Engineer: The target is the UPF0213 protein NMA2126 from Neisseria meningitidis: MNASNWSLYLILCENSAFYCGISPNPQQRLAAHTAGKGAKYTRVFKPVAMRIVAGGMDKGTALRQEIAVKKLTAAQKRKLWEQAEKMPSET

The starting minibinder is: SRKTLNRFRKILKAAKKMMKKFPDSSEETAKLKLKIIRAAMDEIDAYLALHDKDPEHDPHHHHDPDLDEIFRINKEIFELRKKVEKQLKKLQQ

The predicted pose of the binder on its target:
């Protein structure tokens, strides 16, 4: 069976916007984004914080969810962010 | 993509014209500038969210000079936002 270890995350960026991505290892993916080795968006607008919106998905499900979340408005992404559990680095 | 780039160039030009036309800001004017700037950033950001691909998950990732310029436009608008935010903070002290 396909692995079901993919998470969908939101990154709050320095411009107050949200970058949506997926990864089987969100903490390592955040490190890549922060080091400038992720998407161009997070190189231009630096990450401030990350929250996991959904986990435990196979890659196909995660990809479909990523597409759906990227189509959301800023307000809708903010709502998902507010509902998501804070990561330890957010104090 | 070229038509979209030209639209965003016009948005940036309009934002710059607004800043030059109203260099002195009351609190009310600064708040209006922020509303206009944030709407512009939201529109451009919605486009970037759909078109900036994560290279880890897109094996055909390639350089797109139009997208690079749209990022530069959005960054310039963000710098205008920061200037207005500083002004508003001083007015509220």
């Amino acid at each position: 069976m396909n692995a079901s270890n993919w998470s969908l995350y939101l990154i709050l960026c320095e411009n107050s916007a949200f970058y949506c991505g997926i990864s089987p290892n969100p903490q390592q993916r955040l490190a890549a984004h922060t080091a400038g080795k992720g998407a161009k968006y997070t190189r231009v607008f630096k990450p401030v914080a990350m929250r996991i919106v959904a986990g435990g998905m196979d890659k196909g499900t995660a990809l479909r969810q990523e597409i759906a979340v990227k189509k959301l408005t800023a307000a809708q992404k903010r709502k998902l962010w507010e509902q998501a559990e804070k990561m330890p680095s957010e104090t | 993509s070229r038509k979209t780039l030209n639209r965003f160039r016009k948005i940036l030009k309009a934002a710059k014209k607004m800043m030059k036309k109203f260099p002195d800001s009351s609190e009310e004017t600064a708040k209006l500038k922020l509303k206009i700037i944030r709407a512009a950033m939201d529109e451009i950001d919605a486009y970037l969210a759909l078109h900036d691909k994560d290279p880890e998950h897109d094996p055909h990732h390639h350089h797109d000079p139009d997208l690079d310029e749209i990022f530069r436009i959005n960054k310039e608008i963000f710098e205008l936002r920061k200037k207005v935010e500083k002004q508003l903070k001083k007015l509220q002290q």

Analyst: Every structure and binding outcome here is computed rather than measured.

Engineer: The first step changes binder Asp24 to Gly and Asp45 to Asn. Is that a stronger binder, a weaker binder, or no change?

Analyst: A stronger binder in the prediction, so it becomes the baseline. In helix 2, Asn45 hydrogen-bonds to target Tyr41 and rests against it, as Asp did. Binder loop position 24 has no lasting contact either way. The replacements remove two negative charges, but the contacts don't explain the gain.

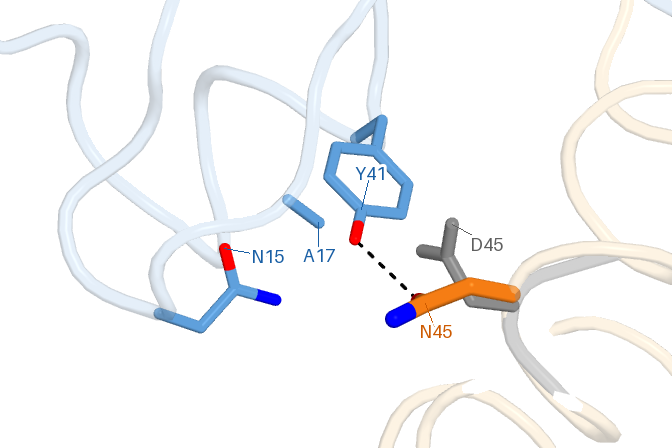
Binder Asp45 to Asn, with the old side chain gray, the new one orange, and target Asn15, Ala17 and Tyr41 blue. Only one of the repeated predictions is pictured each time, with dashes for its possible hydrogen bonds; some don't hold up in repeat predictions, and the text doesn't count them.

Engineer: Does changing binder Leu48 to Ile and His57 to Asp hurt or help?

Analyst: It hurts predicted binding, and the baseline stays. Ile48 still lies against target Tyr41, but binder Asn45 loses its packing there, and binder Asp52 loses its hydrogen bond to that residue's backbone. In the binder's loop, His57 grazes target Trp6, Ile22 and Glu66, whereas Asp57 only puts a like charge near Glu66. The looser hold on Tyr41 may matter, though neither replacement is isolated.

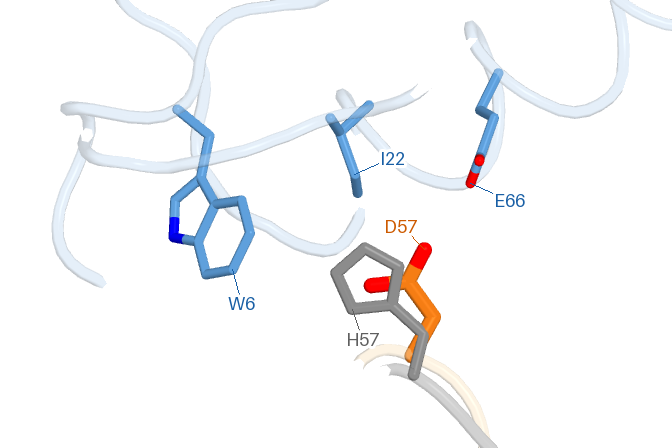
Binder His57 to Asp, with target Trp6, Ile22 and Glu66.

Engineer: Is binding better with binder Asn45 to Asp, Asn74 to His and Glu76 to Gln?

Analyst: No, it is predicted to be about the same, so none is kept. Asp45 retains the contacts with target Tyr41. In helix 3, His74 leans on target Phe45 as Asn does, and position 76 stays out of contact. Small gains and losses elsewhere may cancel.

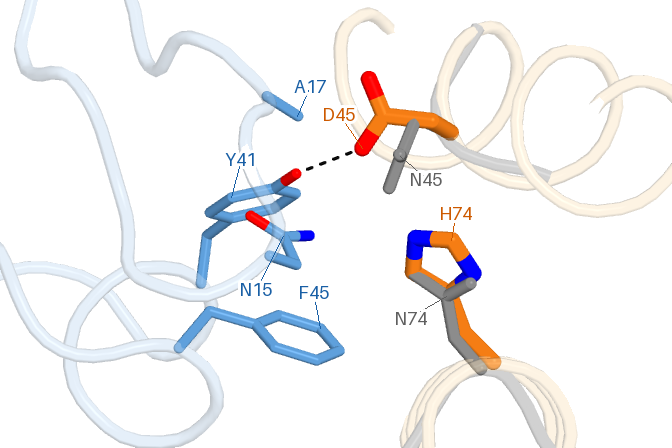
Binder Asn45 to Asp and Asn74 to His, with target Asn15, Ala17, Tyr41 and Phe45.

Engineer: How would you sort binder Pro55 to Tyr with Asn74 to Trp: stronger, weaker or unchanged?

Analyst: Much weaker, as modelled, and both are dropped. In the baseline, loop residue Pro55 brushes target Gly38 and Ala39, while Asn74 meets target Phe45. The variant cannot be placed reliably, so its contacts are unknown. Either large ring might crowd the interface, or losing proline might loosen the loop.

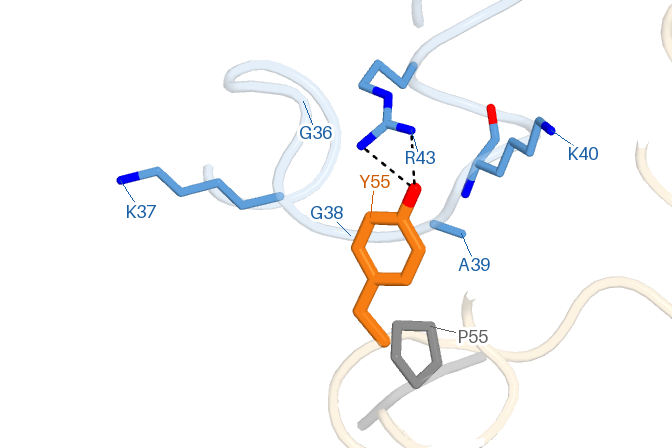
Binder Pro55 to Tyr, with target residues including Gly38, Ala39 and Lys40.

Engineer: Do binder Asn74 to Trp, Phe78 to Leu and Arg81 to Ile help or hurt?

Analyst: They hurt predicted binding badly, so the baseline stands. All three sit in helix 3. Before the change, Asn74 touches target Phe45, Phe78 covers target Glu14, Asn15 and Phe45, and Arg81 hydrogen-bonds to target Ser16 and the Asn15 backbone. Afterward, no dependable complex emerges. Trp74 is shared with the previous step, which makes its bulk a suspect.

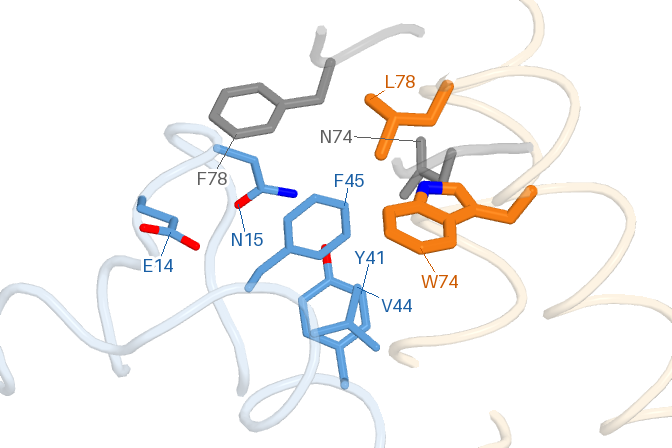
Binder Asn74 to Trp and Phe78 to Leu, with target Glu14, Asn15, Tyr41, Val44 and Phe45.

Engineer: Does the binder do better with its Leu50 to Ile, His57 to Glu and Leu80 to Tyr?

Analyst: Yes, computed binding improves, and all three enter the baseline. Glu57 packs against target Ile22 and hydrogen-bonds to its backbone, where His made only glancing contact. That may outweigh having target Glu66 nearby. Ile50, in helix 2, touches target Lys70 and Lys71 more lightly than Leu did, and binder position 80 remains out of contact. Glu57 is a plausible contributor, but the gain belongs to the set.

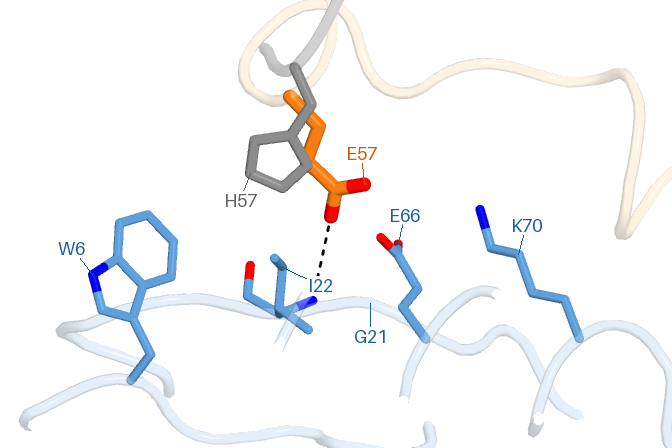
Binder His57 to Glu, with target Trp6, Gly21, Ile22, Glu66 and Lys70.

Engineer: Take binder Glu56 to Ala, Ile70 to Met and Phe71 to Leu. Stronger, weaker or no change?

Analyst: No real change is predicted, and the baseline holds. Ala56 gives up the loop's salt bridge to target Arg29. In helix 3, Leu71 fits against target Lys40, Tyr41 and Val44 just as Phe does, suggesting that this patch needs no aromatic partner. Binder position 70 has no steady contact either way. New contacts from binder His63 and Asp68 to target Lys40 may offset the lost bridge.

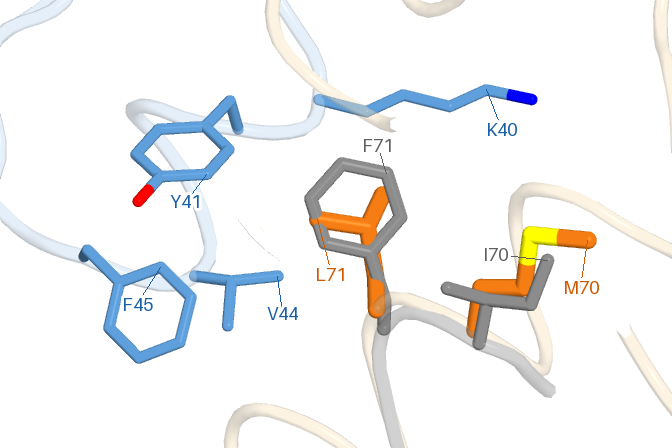
Binder Phe71 to Leu and Ile70 to Met, with target Lys40, Tyr41, Val44 and Phe45.

Engineer: Say whether binder Asn45 to Ser, Asp52 to Met and Glu57 to Lys hurt or help.

Analyst: They greatly hurt modelled binding and are discarded. Each replaces a hydrogen-bonding residue: Asn45 bonds to target Tyr41, Asp52 to its backbone, and Glu57 to the backbone of target Ile22. Lysine might seem a good match for target Glu66, yet the variant has no trustworthy placement. Disturbing three polar anchors together may be too much.

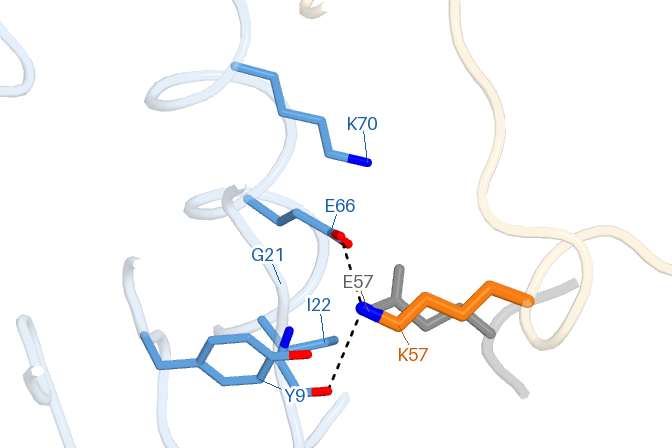
Binder Glu57 to Lys, with target Tyr9, Gly21, Ile22, Glu66 and Lys70.

Engineer: Is binding better with binder Asn45 to Asp, Glu57 to His and Arg81 to Tyr?

Analyst: No, expected binding is about the same, so the baseline remains. Asp45 keeps its hold on target Tyr41. His57 still touches target Ile22 but lacks the backbone bond, and Tyr81 loses arginine's contacts with target Asn15 and Ser16. Possibly in compensation, binder Arg38 bonds to the target's Asn15 backbone and binder Asp54 to target Tyr19.

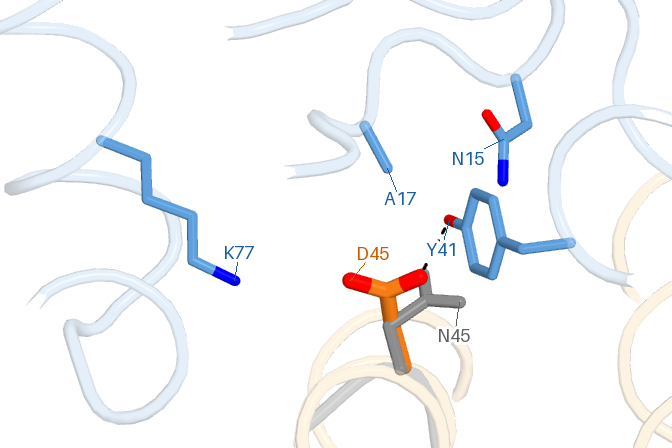
Binder Asn45 to Asp, with target Asn15, Ala17, Tyr41 and Lys77.

Engineer: Which bin fits binder Asp52 to Leu, His60 to Asn and Phe71 to Leu: stronger, weaker or no change?

Analyst: Stronger, by prediction, and this becomes the baseline. In the loop, Leu52 trades a hydrogen bond to the target's Tyr41 backbone for packing against Lys40 and Tyr41. Leu71 keeps target Lys40, Tyr41 and Val44 and adds Phe45, while binder loop position 60 stays out of contact. Binder Glu57 leaves target Ile22 for a salt bridge with target Lys70, and binder Asp54 bonds to target Tyr19.

Since the earlier set containing Leu71 brought no gain, Leu52 may be important, alone or with it. Leucine would suit the tyrosine ring and the nonpolar stem of lysine.

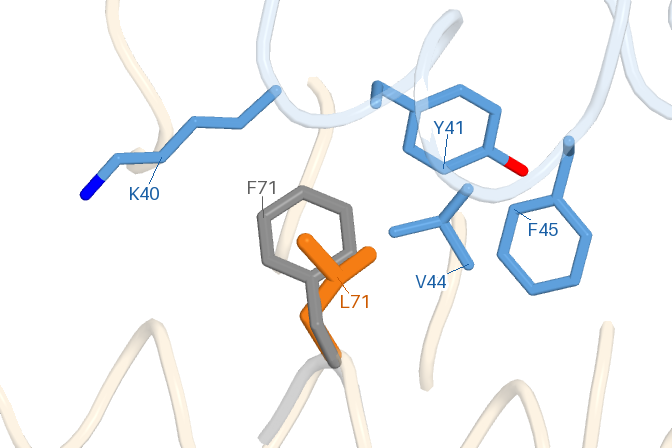
Binder Phe71 to Leu, with target Lys40, Tyr41, Val44 and Phe45.

Engineer: Do binder Asn74 to Leu and Arg81 to Ser help or hurt?

Analyst: Neither, in the prediction, and they are not carried forward. Leu74 keeps the contact with target Phe45 and reaches target Tyr41, though binder Leu48 loses its own packing there. Ser81 gives up the bonds to target Asn15 and Ser16, again suggesting that those are dispensable.

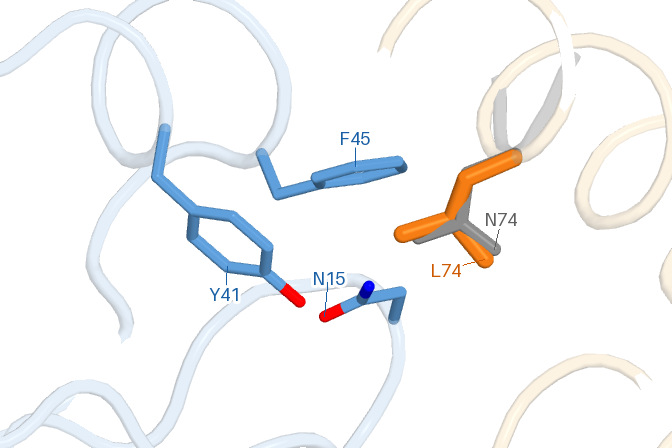
Binder Asn74 to Leu, with target Asn15, Tyr41 and Phe45.

Engineer: Does it bind better with binder Asn74 to Trp and Arg81 to Leu?

Analyst: No, predicted binding is far worse, and the baseline is unchanged. Where Asn74 rests on target Phe45 and Arg81 bonds to target Asn15 and Ser16, the variant offers no credible arrangement to inspect. Losing Arg81 is tolerated in other steps, while every set containing Trp74 fares badly. Tryptophan is probably too large here, although it is never tried alone.

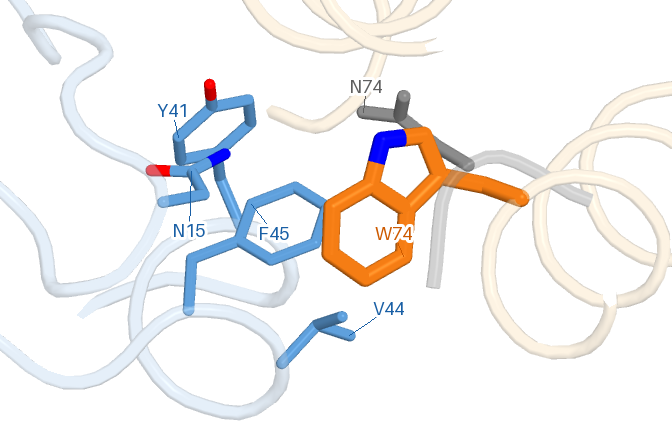
Binder Asn74 to Trp, with target Asn15, Tyr41, Val44 and Phe45.

Engineer: Sort binder Ile11 to Leu with Ala15 to Gly: stronger, weaker or no change?

Analyst: Essentially no change in computed binding, so neither is kept. Both positions lie in helix 1 and make no lasting target contact before or after. The binder's loop shifts partners, with Glu57 taking over from Asp54 in bonding to target Tyr19.

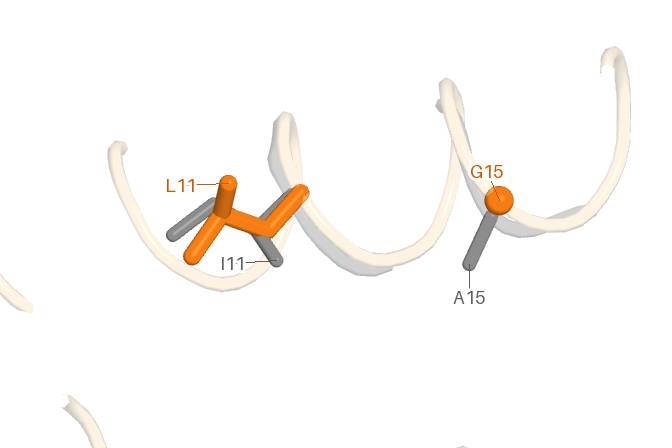
Binder Ile11 to Leu and Ala15 to Gly, with no target residue near enough to draw.

Engineer: Does changing binder Asn45 to Asp, Glu56 to Ala and Leu71 to Phe hurt or help?

Analyst: It hurts predicted binding severely, and the baseline stays. There, Asn45 bonds to target Tyr41, Glu56 pairs with target Arg29, and Leu71 sits against target Lys40, Tyr41, Val44 and Phe45. The variant's placement is too uncertain to give contacts. Each new residue is tolerated in earlier designs, so context seems to matter. Perhaps Phe71 crowds binder Leu52, which now shares that patch.

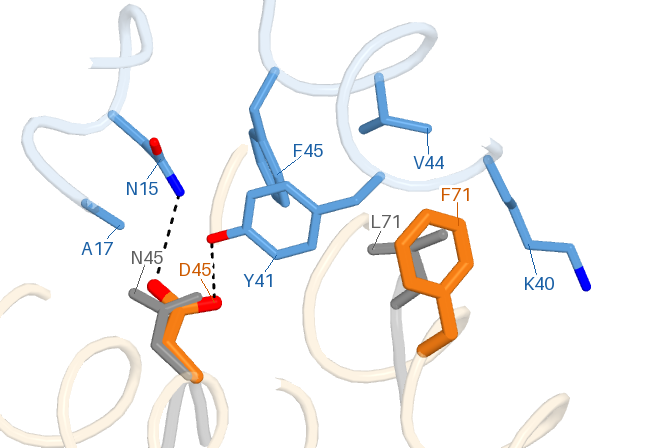
Binder Leu71 to Phe and Asn45 to Asp, with target residues including Lys40, Tyr41, Val44 and Phe45.

Engineer: Which design comes out best overall?

Analyst: The baseline from step ten, predicted to bind far better than the start. It carries Asp24 to Gly, Asp45 to Asn, Leu50 to Ile, Asp52 to Leu, His57 to Glu, His60 to Asn, Phe71 to Leu and Leu80 to Tyr: SRKTLNRFRKILKAAKKMMKKFPGSSEETAKLKLKIIRAAMDEINAYLAIHLKDPEEDPNHHHDPDLDEILRINKEIFEYRKKVEKQLKKLQQ

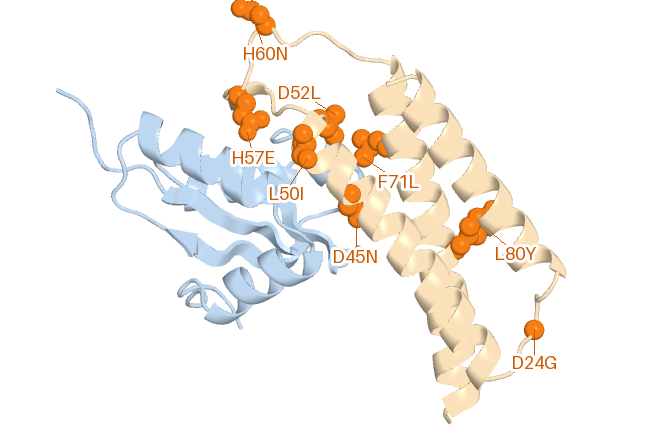
The final complex, with the target pale blue, the binder pale orange and side chains that differ from the start as orange spheres.

Engineer: What does this target want from a binder?

Analyst: The predictions favor nonpolar cover over target Lys40, Tyr41, Val44 and Phe45, supplied by binder leucines at 48, 52 and 71, with Lys75 and Phe78 alongside. Polar partners surround that patch. Binder Asn45 bonds to target Tyr41 and binder Asp54 to target Tyr19, while the binder's acidic Glu56, Glu57 and Asp68 pair with target Arg29, Lys70 and Lys40, respectively.

Binder position 74 accepts Asn, His or Leu, and position 81 can do without arginine. The predictions argue against Trp74, against replacing the hydrogen-bonding residues at 45, 52 and 57 together, and against combining Asp45, Ala56 and Phe71 once Leu52 is present. Because the replacements always come in groups, each single-position preference remains an inference.